The target is guanine deaminase from Pseudomonadota.

Target sequence: MYQETFMKRALALSAKALETPGTEPFGAVVVKDGWVVGEGLNHSVANFDPTSHGEVEAIRDACRRLRSVDLAGCDLYTSCEPCALCVAAMRIVGIRELFYAASMEQAGQAFDGLPAAARHPIDVDDLRAEAGAPLALRKMPAQQHLADKATEVLAAWAAPRKR

Starting nanobody, numbered sequentially along the chain: QVQLVESGGGLVQAGGSLRLSCAASGLTFGDYILGWFRQAPGKEREFVAAIFDETLSDYADSVKGRFTISRDNSKNTQYLQMNSLKPEDTAVYYCAALEKNVGGGRRRPTYWGQGTQVTVSS

Predicted starting complex, target first:
């Protein structure tokens, strides 16, 4: 169930970017049973980590605090509609429900006219299309090599965990 | 099984201090996030403070700088030190514990105490 207090906290995080070099105004929180268990702000430029989106940071933070890779029963509040990377991260950890404030279109309008140096751009439509495409149809070429040796490592890892 | 019992509530003048205690049984503190919530009449229960481990805690903006959460693992007890109290801090305060997920994808509910009344007069 949506609670405005958690969206306000995500927005407060996003507002820190106004005064923090190397950040962008994308804040998120992860909530479980009324607890804010994780929070994040986009630090992509500050950390030289293009995966350091607000949502990904909030998920990482929640997993550390809960000592779990499973966030079932958690909701994610984000200041802006997430890209495909963040959606995949949410799906992997089992986020129950997403609440977002600004849409991609609204963010695009707000950033209209920004010089290229002001923001690290991401083609969100291209990213979404590529991530969901079958391997043969992706723009990024892929080749398989050393499958037998890789499979041996996988089997060796799995064998003692089956007993 | 898990039991949380609050104490230390009462009536205090604005600007005063109180220390709430929460004794826990049936849990191992390292496996839980511990915290405090409060509920004023006619309002929804709201987060006040949490302690995630010995080095990490979190506070609602309205209490930052005035409230301090701590715990004593040897006594299975957590504390909320409340300073510079204001009339808007008047509420029933609930001790709470959230079990950390250690795999398996199970939902883990929050455990609640019965509550202790804090009243701040102007």
């Amino acid at each position: 169930m949506y609670q405005e207090t958690f969206m306000k906290r995500a927005l407060a995080l996003s507002a820190k970017a106004l005064e923090t070099p190397g950040t962008e105004p994308f804040g998120a929180v992860v909530v479980k049973d009324g607890w804010v268990v994780g929070e994040g702000l986009n630090h992509s430029v500050a950390n030289f980590d293009p995966t350091s989106h607000g949502e990904v940071e909030a998920i990482r933070d929640a997993c550390r605090r809960l000592r779990s890779v499973d966030l079932a029963g958690c909701d994610l509040y984000t200041s802006c509609e997430p890209c495909a990377l963040c959606v995949a991260a949410m799906r992997i950890v089992g986020i129950r429900e997403l609440f977002y404030a600004a849409s991609m279109e609204q963010a695009g309008q707000a950033f209209d006219g920004l010089p290229a140096a002001a923001r690290h751009p991401i083609d969100v439509d291209d990213l979404r299309a590529e991530a969901g495409a079958p391997l043969a149809l992706r723009k990024m070429p892929a080749q398989q090599h050393l499958a037998d040796k890789a499979t041996e490592v996988l089997a060796a890892w799995a064998a003692p965990r089956k007993r | 099984q898990v039991q949380l019992v609050e104490s230390g509530g009462g009536l205090v003048q604005a600007g005063g201090s109180l220390r709430l205690s929460c004794a826990a049984s049936g849990l191992t503190f390292g496996d839980y996030i511990l915290g405090w919530f409060r509920q004023a009449p006619g309002k929804e229960r709201e987060f006040v403070a949490a302690i995630f481990d010995e080095t990490l805690s979190d506070y609602a903006d309205s209490v930052k700088g005035r409230f301090t959460i701590s715990r004593d693992n040897s006594k299975n007890t957590q504390y909320l030190q409340m300073n510079s109290l204001k009339p808007e801090d008047t509420a029933v305060y609930y001790c709470a514990a959230l079990e950390k997920n250690v795999g398996g994808g199970r939902r883990r509910p929050t455990y609640w105490g019965q509550g202790t009344q804090v009243t701040v007069s102007s």

All structures and binding outcomes described here are computed predictions, not laboratory measurements.

## Variant 1: I33Y+N101W

What happens when the binder takes on two aromatic rings, I33Y in CDR1 and N101W in CDR3?

Prediction: The modelled interface deteriorates, and no reliable binding pose emerges. Binder I33 originally rests against target W35, while N101 only grazes target L66, R67 and S68. The larger rings may not fit, though either change could be responsible. The starting design stays.

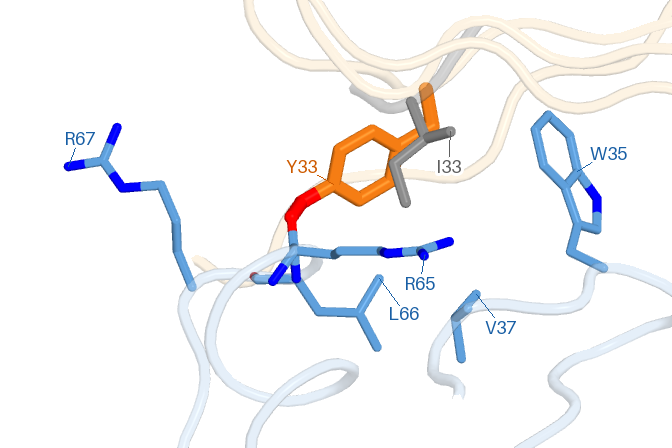
I33Y near target W35, V37 and L66, with the old side chain gray, the new one orange and target residues blue. In every panel, a dashed line is a polar contact in that particular model; the text counts only contacts that most of the models share.

## Variant 2: I33V+D58N

How does the subtler pair I33V+D58N fare?

Prediction: This variant is expected to bind more weakly than the start, again without a dependable pose. Valine offers target W35 less hydrophobic surface, and asparagine lacks the charge with which binder D58, in CDR2, forms a salt bridge to target R9. Either loss could matter, and neither change is kept.

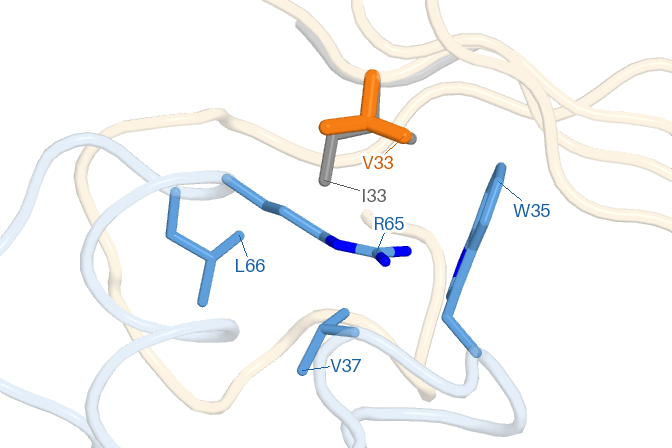
I33V, overlaid on the earlier pose, near target W35, V37 and L66.

## Variant 3: L34Y+L56D

What comes of replacing two leucines, L34Y in CDR1 and L56D in CDR2?

Prediction: The modelled interface improves greatly. Binder L56 merely lies against target R65, whereas D56 forms salt bridges with both R64 and R65. Binder position 34 only brushes target W35, before and after. The new charge pairing is therefore the likelier cause, even though binder G30 and D31 lose their bonds to target R67. Both changes carry forward.

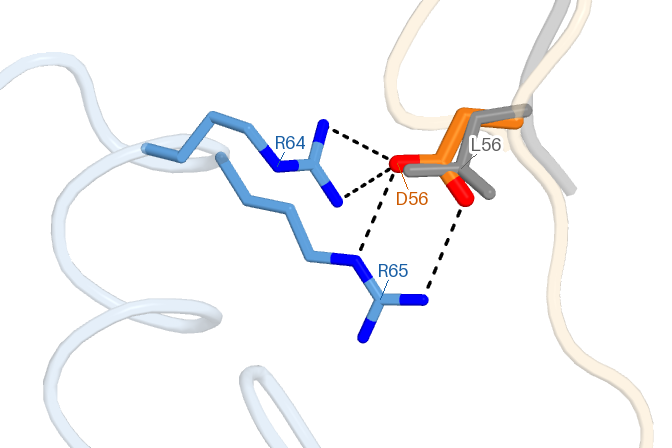
L56D beside target R64 and R65.

## Variant 4: D58N+K100R

On this new background, what does D58N+K100R do?

Prediction: Binding is predicted to tighten. Binder N58 gives up the salt bridge to target R9, but escapes repulsion from E39 and hydrogen-bonds to the V36 backbone. In CDR3, R100 keeps lysine's packing on target L66, adds packing on R67 and hydrogen-bonds to the R65 backbone, although its charge still sits near R67.

Elsewhere, binder F47 meets target V36, and the backbones of binder G30 and Y59 bond to target R67 and R9, respectively. The credit cannot be divided, and both changes join the best design so far.

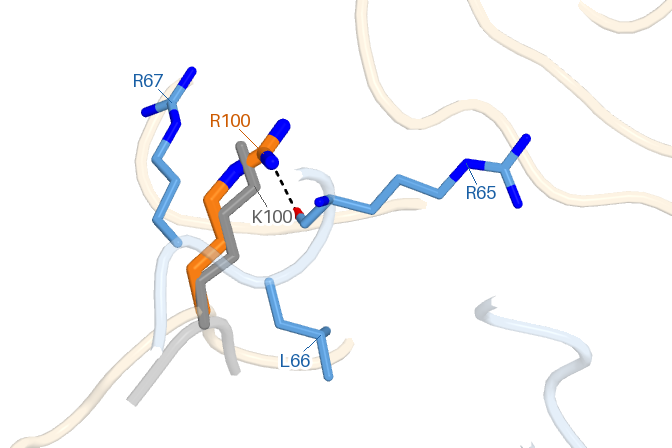
K100R alongside target R65, L66 and R67.

## Variant 5: D56Q+N58Y

How does CDR2 respond to D56Q+N58Y?

Prediction: The modelled interface deteriorates sharply. Binder Y58 trades the backbone bond to target V36 for packing on V36, V37, E39 and R65, plus hydrogen bonds to D61 and R65. Neutral Q56, however, only leans on target R65, with both salt bridges gone, and binder G30 releases target R67. The lost charge pairing plausibly outweighs the tyrosine's broader contact. The pair is dropped.

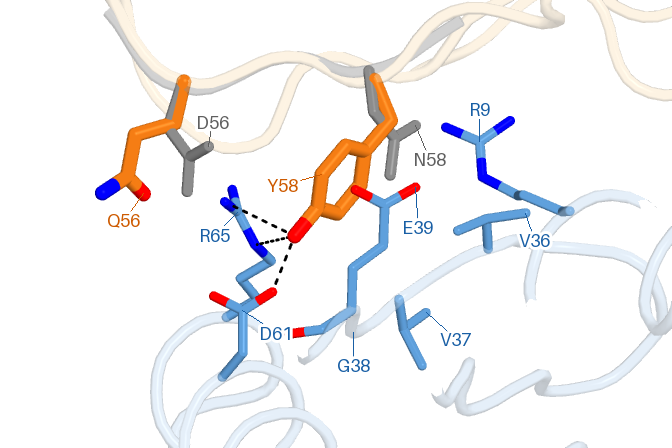
N58Y and D56Q among target V36, V37, E39, D61 and R65.

## Variant 6: Y59W+R100D

What follows from Y59W+R100D, a larger ring together with a reversed charge?

Prediction: Much weaker binding is expected than for the best design so far. Binder D100 does form a salt bridge with target R67, but arginine's packing and its bond to the R65 backbone disappear. Binder W59 loses the link to target R9, while binder G30 and T110 lose hydrogen bonds to target R67 and W35. A matched charge apparently cannot repay all this, so neither change stays.

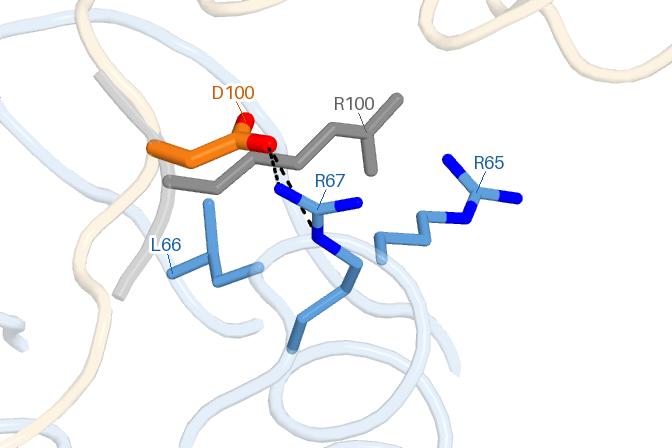
R100D facing target R65, L66 and R67.

## Variant 7: R100W+N101Q

What about two neighbouring changes in CDR3, R100W+N101Q?

Prediction: The modelled interface is far poorer, with no trustworthy pose. In the best design so far, binder R100 lies along target R65 to R67, and N101 makes a backbone-to-backbone hydrogen bond with target L66. A rigid tryptophan may be unable to follow arginine's path, or glutamine may disturb the loop. Both are set aside.

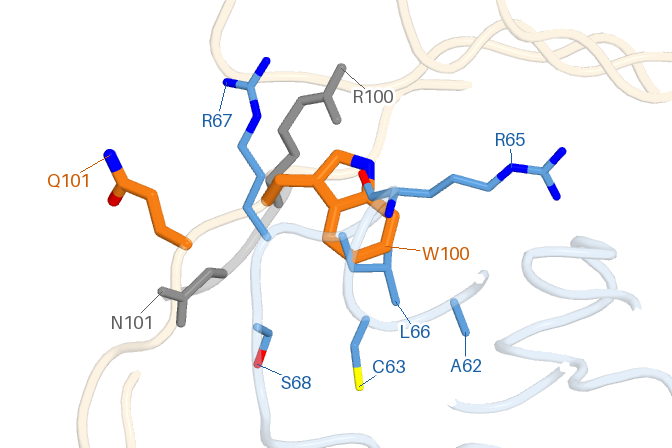
R100W and N101Q, overlaid on the earlier pose, near target R65, L66, R67 and S68.

## Variant 8: D56Q+A97Y

How does D56Q fare when paired with A97Y in CDR3?

Prediction: Predicted binding weakens greatly, and the binder's placement becomes uncertain. Glutamine again removes the charge that pairs with target R64 and R65, while tyrosine adds bulk where binder A97 scarcely reaches target W35. The repeated setback supports a role for D56 without isolating it. The variant is discarded.

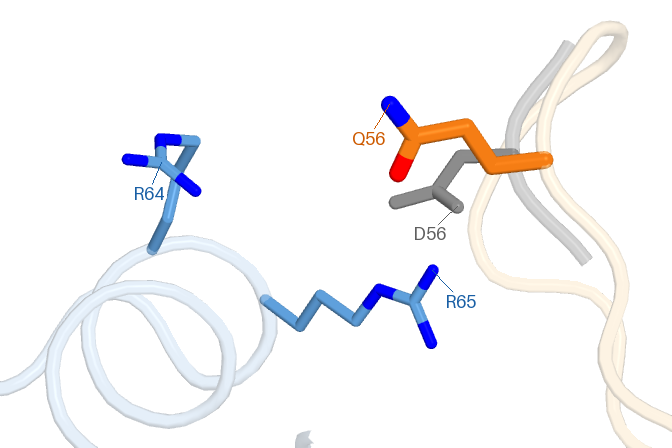
D56Q next to target R64 and R65.

## Variant 9: F52W+L98I

What is the effect of exchanging similar hydrophobic residues, F52W in CDR2 and L98I in CDR3?

Prediction: The modelled interface suffers a large setback. Binder W52 covers target V37 and R65, as phenylalanine does. Binder I98 keeps target W35 but loses K32, and the bond from binder G30 to target R67 goes too. These modest differences do not fully explain so large a drop, and neither change is retained.

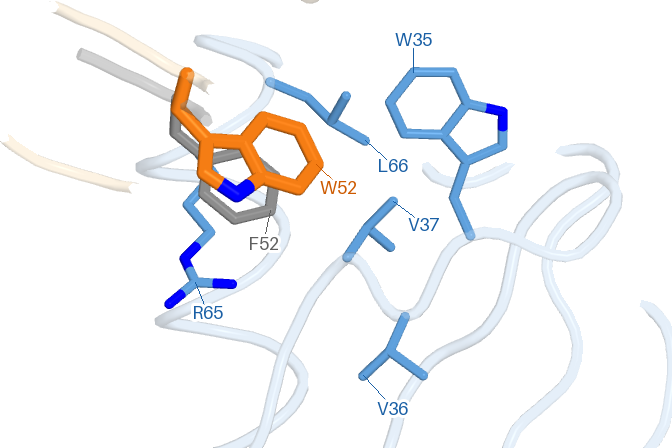
F52W near target W35, V37 and R65.

## Variant 10: A96N+R100P

How does CDR3 take A96N+R100P?

Prediction: This variant is predicted to bind far more weakly and has no convincing pose. Asparagine puts a larger, polar group where binder A96 sits against target W35. Proline restricts the backbone and cannot reproduce the reach of binder R100 across target R65 to R67. Either could unsettle the loop, and the best design so far stands.

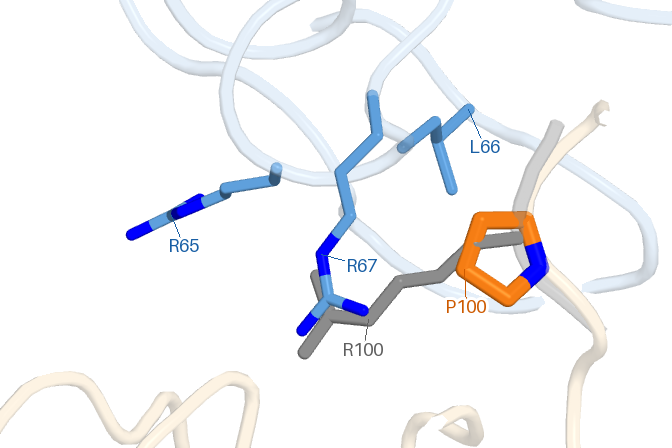
R100P beside target R65, L66 and R67.

## Variant 11: F52S+G105F

What if one phenylalanine is removed and another added, with F52S+G105F?

Prediction: The modelled interface deteriorates heavily, leaving no well-defined pose. Serine lacks the ring that binder F52 lays against target V37 and R65. Binder G105, in CDR3, hardly meets target D70, but its flexibility may matter to the loop. Neither change is adopted.

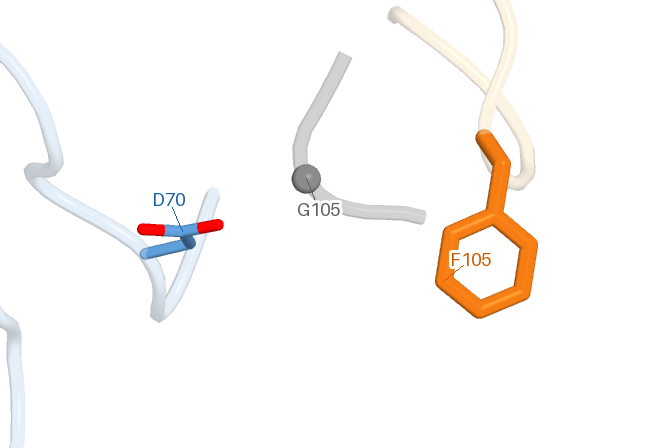
G105F, overlaid on the earlier pose, near target D70.

## Variant 12: G35S+A50Y

What happens when two small binder residues grow, G35S in CDR1 and A50Y in CDR2?

Prediction: Expected binding falls steeply. Binder S35 now packs against target W35, and Y50 adds packing and a backbone hydrogen bond at target V36 to alanine's contact with W35. Binder N58, L98 and N101 also gain contacts.

However, the binder's framework loses its hold: F37 leaves target G34 and W35, and F47 leaves target V36. The added bulk may prop these surfaces apart. The pair is not kept.

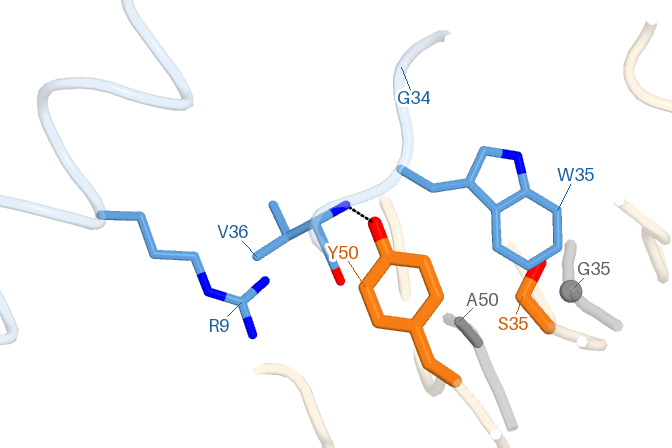
A50Y and G35S around target G34, W35 and V36.

## Variant 13: I33S+R100K

What results from I33S+R100K, which restores the original lysine?

Prediction: The modelled interface worsens greatly, and no reliable pose is found. Serine removes the hydrophobic bulk that binder I33 sets against target W35. Lysine keeps the charge at binder position 100 but has fewer hydrogen-bonding options. Since earlier designs hold a pose with K100, I33S is the stronger suspect. Both changes are dropped.

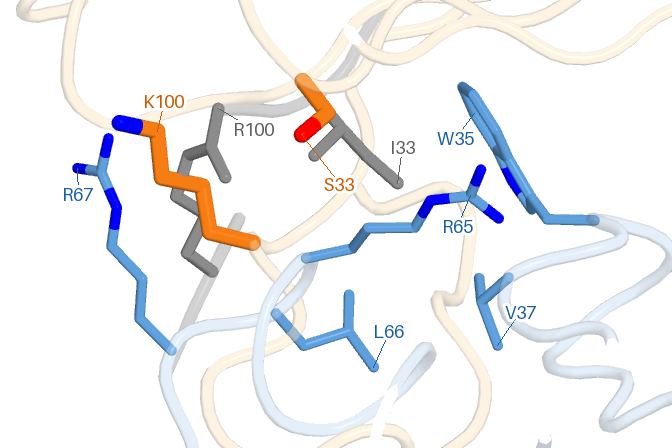
R100K and I33S, overlaid on the earlier pose, near target W35, R65, L66 and R67.

## Variant 14: Y59T+R100T

How do two threonines, Y59T+R100T, affect the design?

Prediction: Far weaker binding is predicted, with the pose left unresolved. Threonine is probably too short to span target R65 to R67 as binder R100 does. Binder Y59 bonds to target R9 through its backbone, so its ring could matter indirectly, by holding that backbone in place. The best design so far is unchanged.

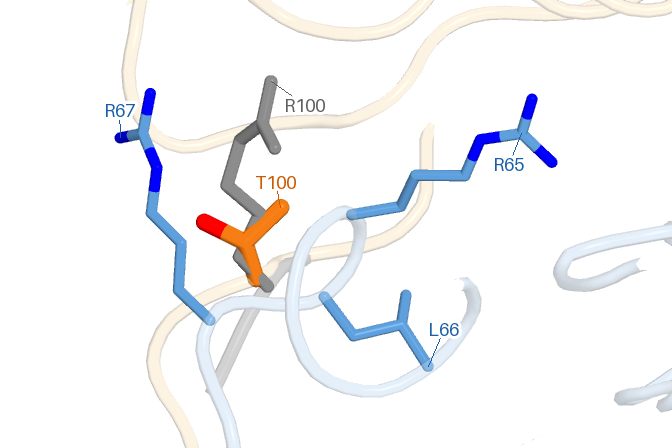
R100T, overlaid on the earlier pose, beside target R65, L66 and R67.

## Variant 15: G104R+P109A

What do G104R+P109A, both in CDR3, bring?

Prediction: The modelled interface improves. Neither original residue has a stable target contact; afterwards, binder R104 only skims target D70 and A109 still makes none. The gains lie elsewhere: binder I33 and R108 pack against target L66, and R108 hydrogen-bonds to S68, while binder N101 loses its backbone bond with L66. Replacing a glycine and a proline may let the loop settle differently. Both changes are kept.

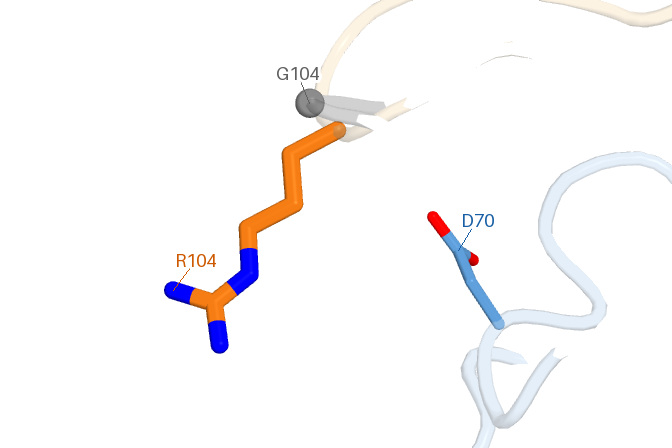
G104R near target D70.

## What this target asks of a binder

The best design overall is variant 15, carrying L34Y+L56D+D58N+K100R+G104R+P109A. It is predicted to bind far more tightly than the start, with a confidently modelled interface.

Final sequence: QVQLVESGGGLVQAGGSLRLSCAASGLTFGDYIYGWFRQAPGKEREFVAAIFDETDSNYADSVKGRFTISRDNSKNTQYLQMNSLKPEDTAVYYCAALERNVGRGRRRATYWGQGTQVTVSS

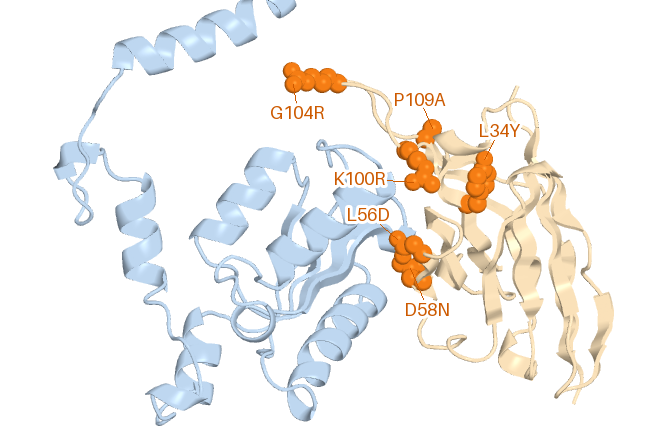
The whole final complex, with the target pale blue, the binder pale orange and side chains that differ from the start as orange spheres.

Because every variant pairs two changes, preferences at single positions remain inferences. The predictions favor a close hydrophobic fit around target W35, supplied by binder I33, F37, A50, A96 and L98, with a hydrogen bond from T110. Binder F47 and F52 extend that cover to target V36 and V37, and small residues at binder positions 35 and 50 seem to let the framework stay close.

Along target R64 to D70, the predictions favor an acid at binder position 56, paired with target R65. At position 100 they favor arginine's length and hydrogen bonding, despite the like charge of target R67. Binder N101 and R108 add hydrogen bonds along this stretch, while N58 bonds to the target V36 backbone and the Y59 backbone to target R9.

They argue against replacing binder I33, F52 or R100, neutralizing D56, or crowding target W35. Extra contacts alone do not ensure tighter predicted binding, particularly when they cost existing packing or salt bridges.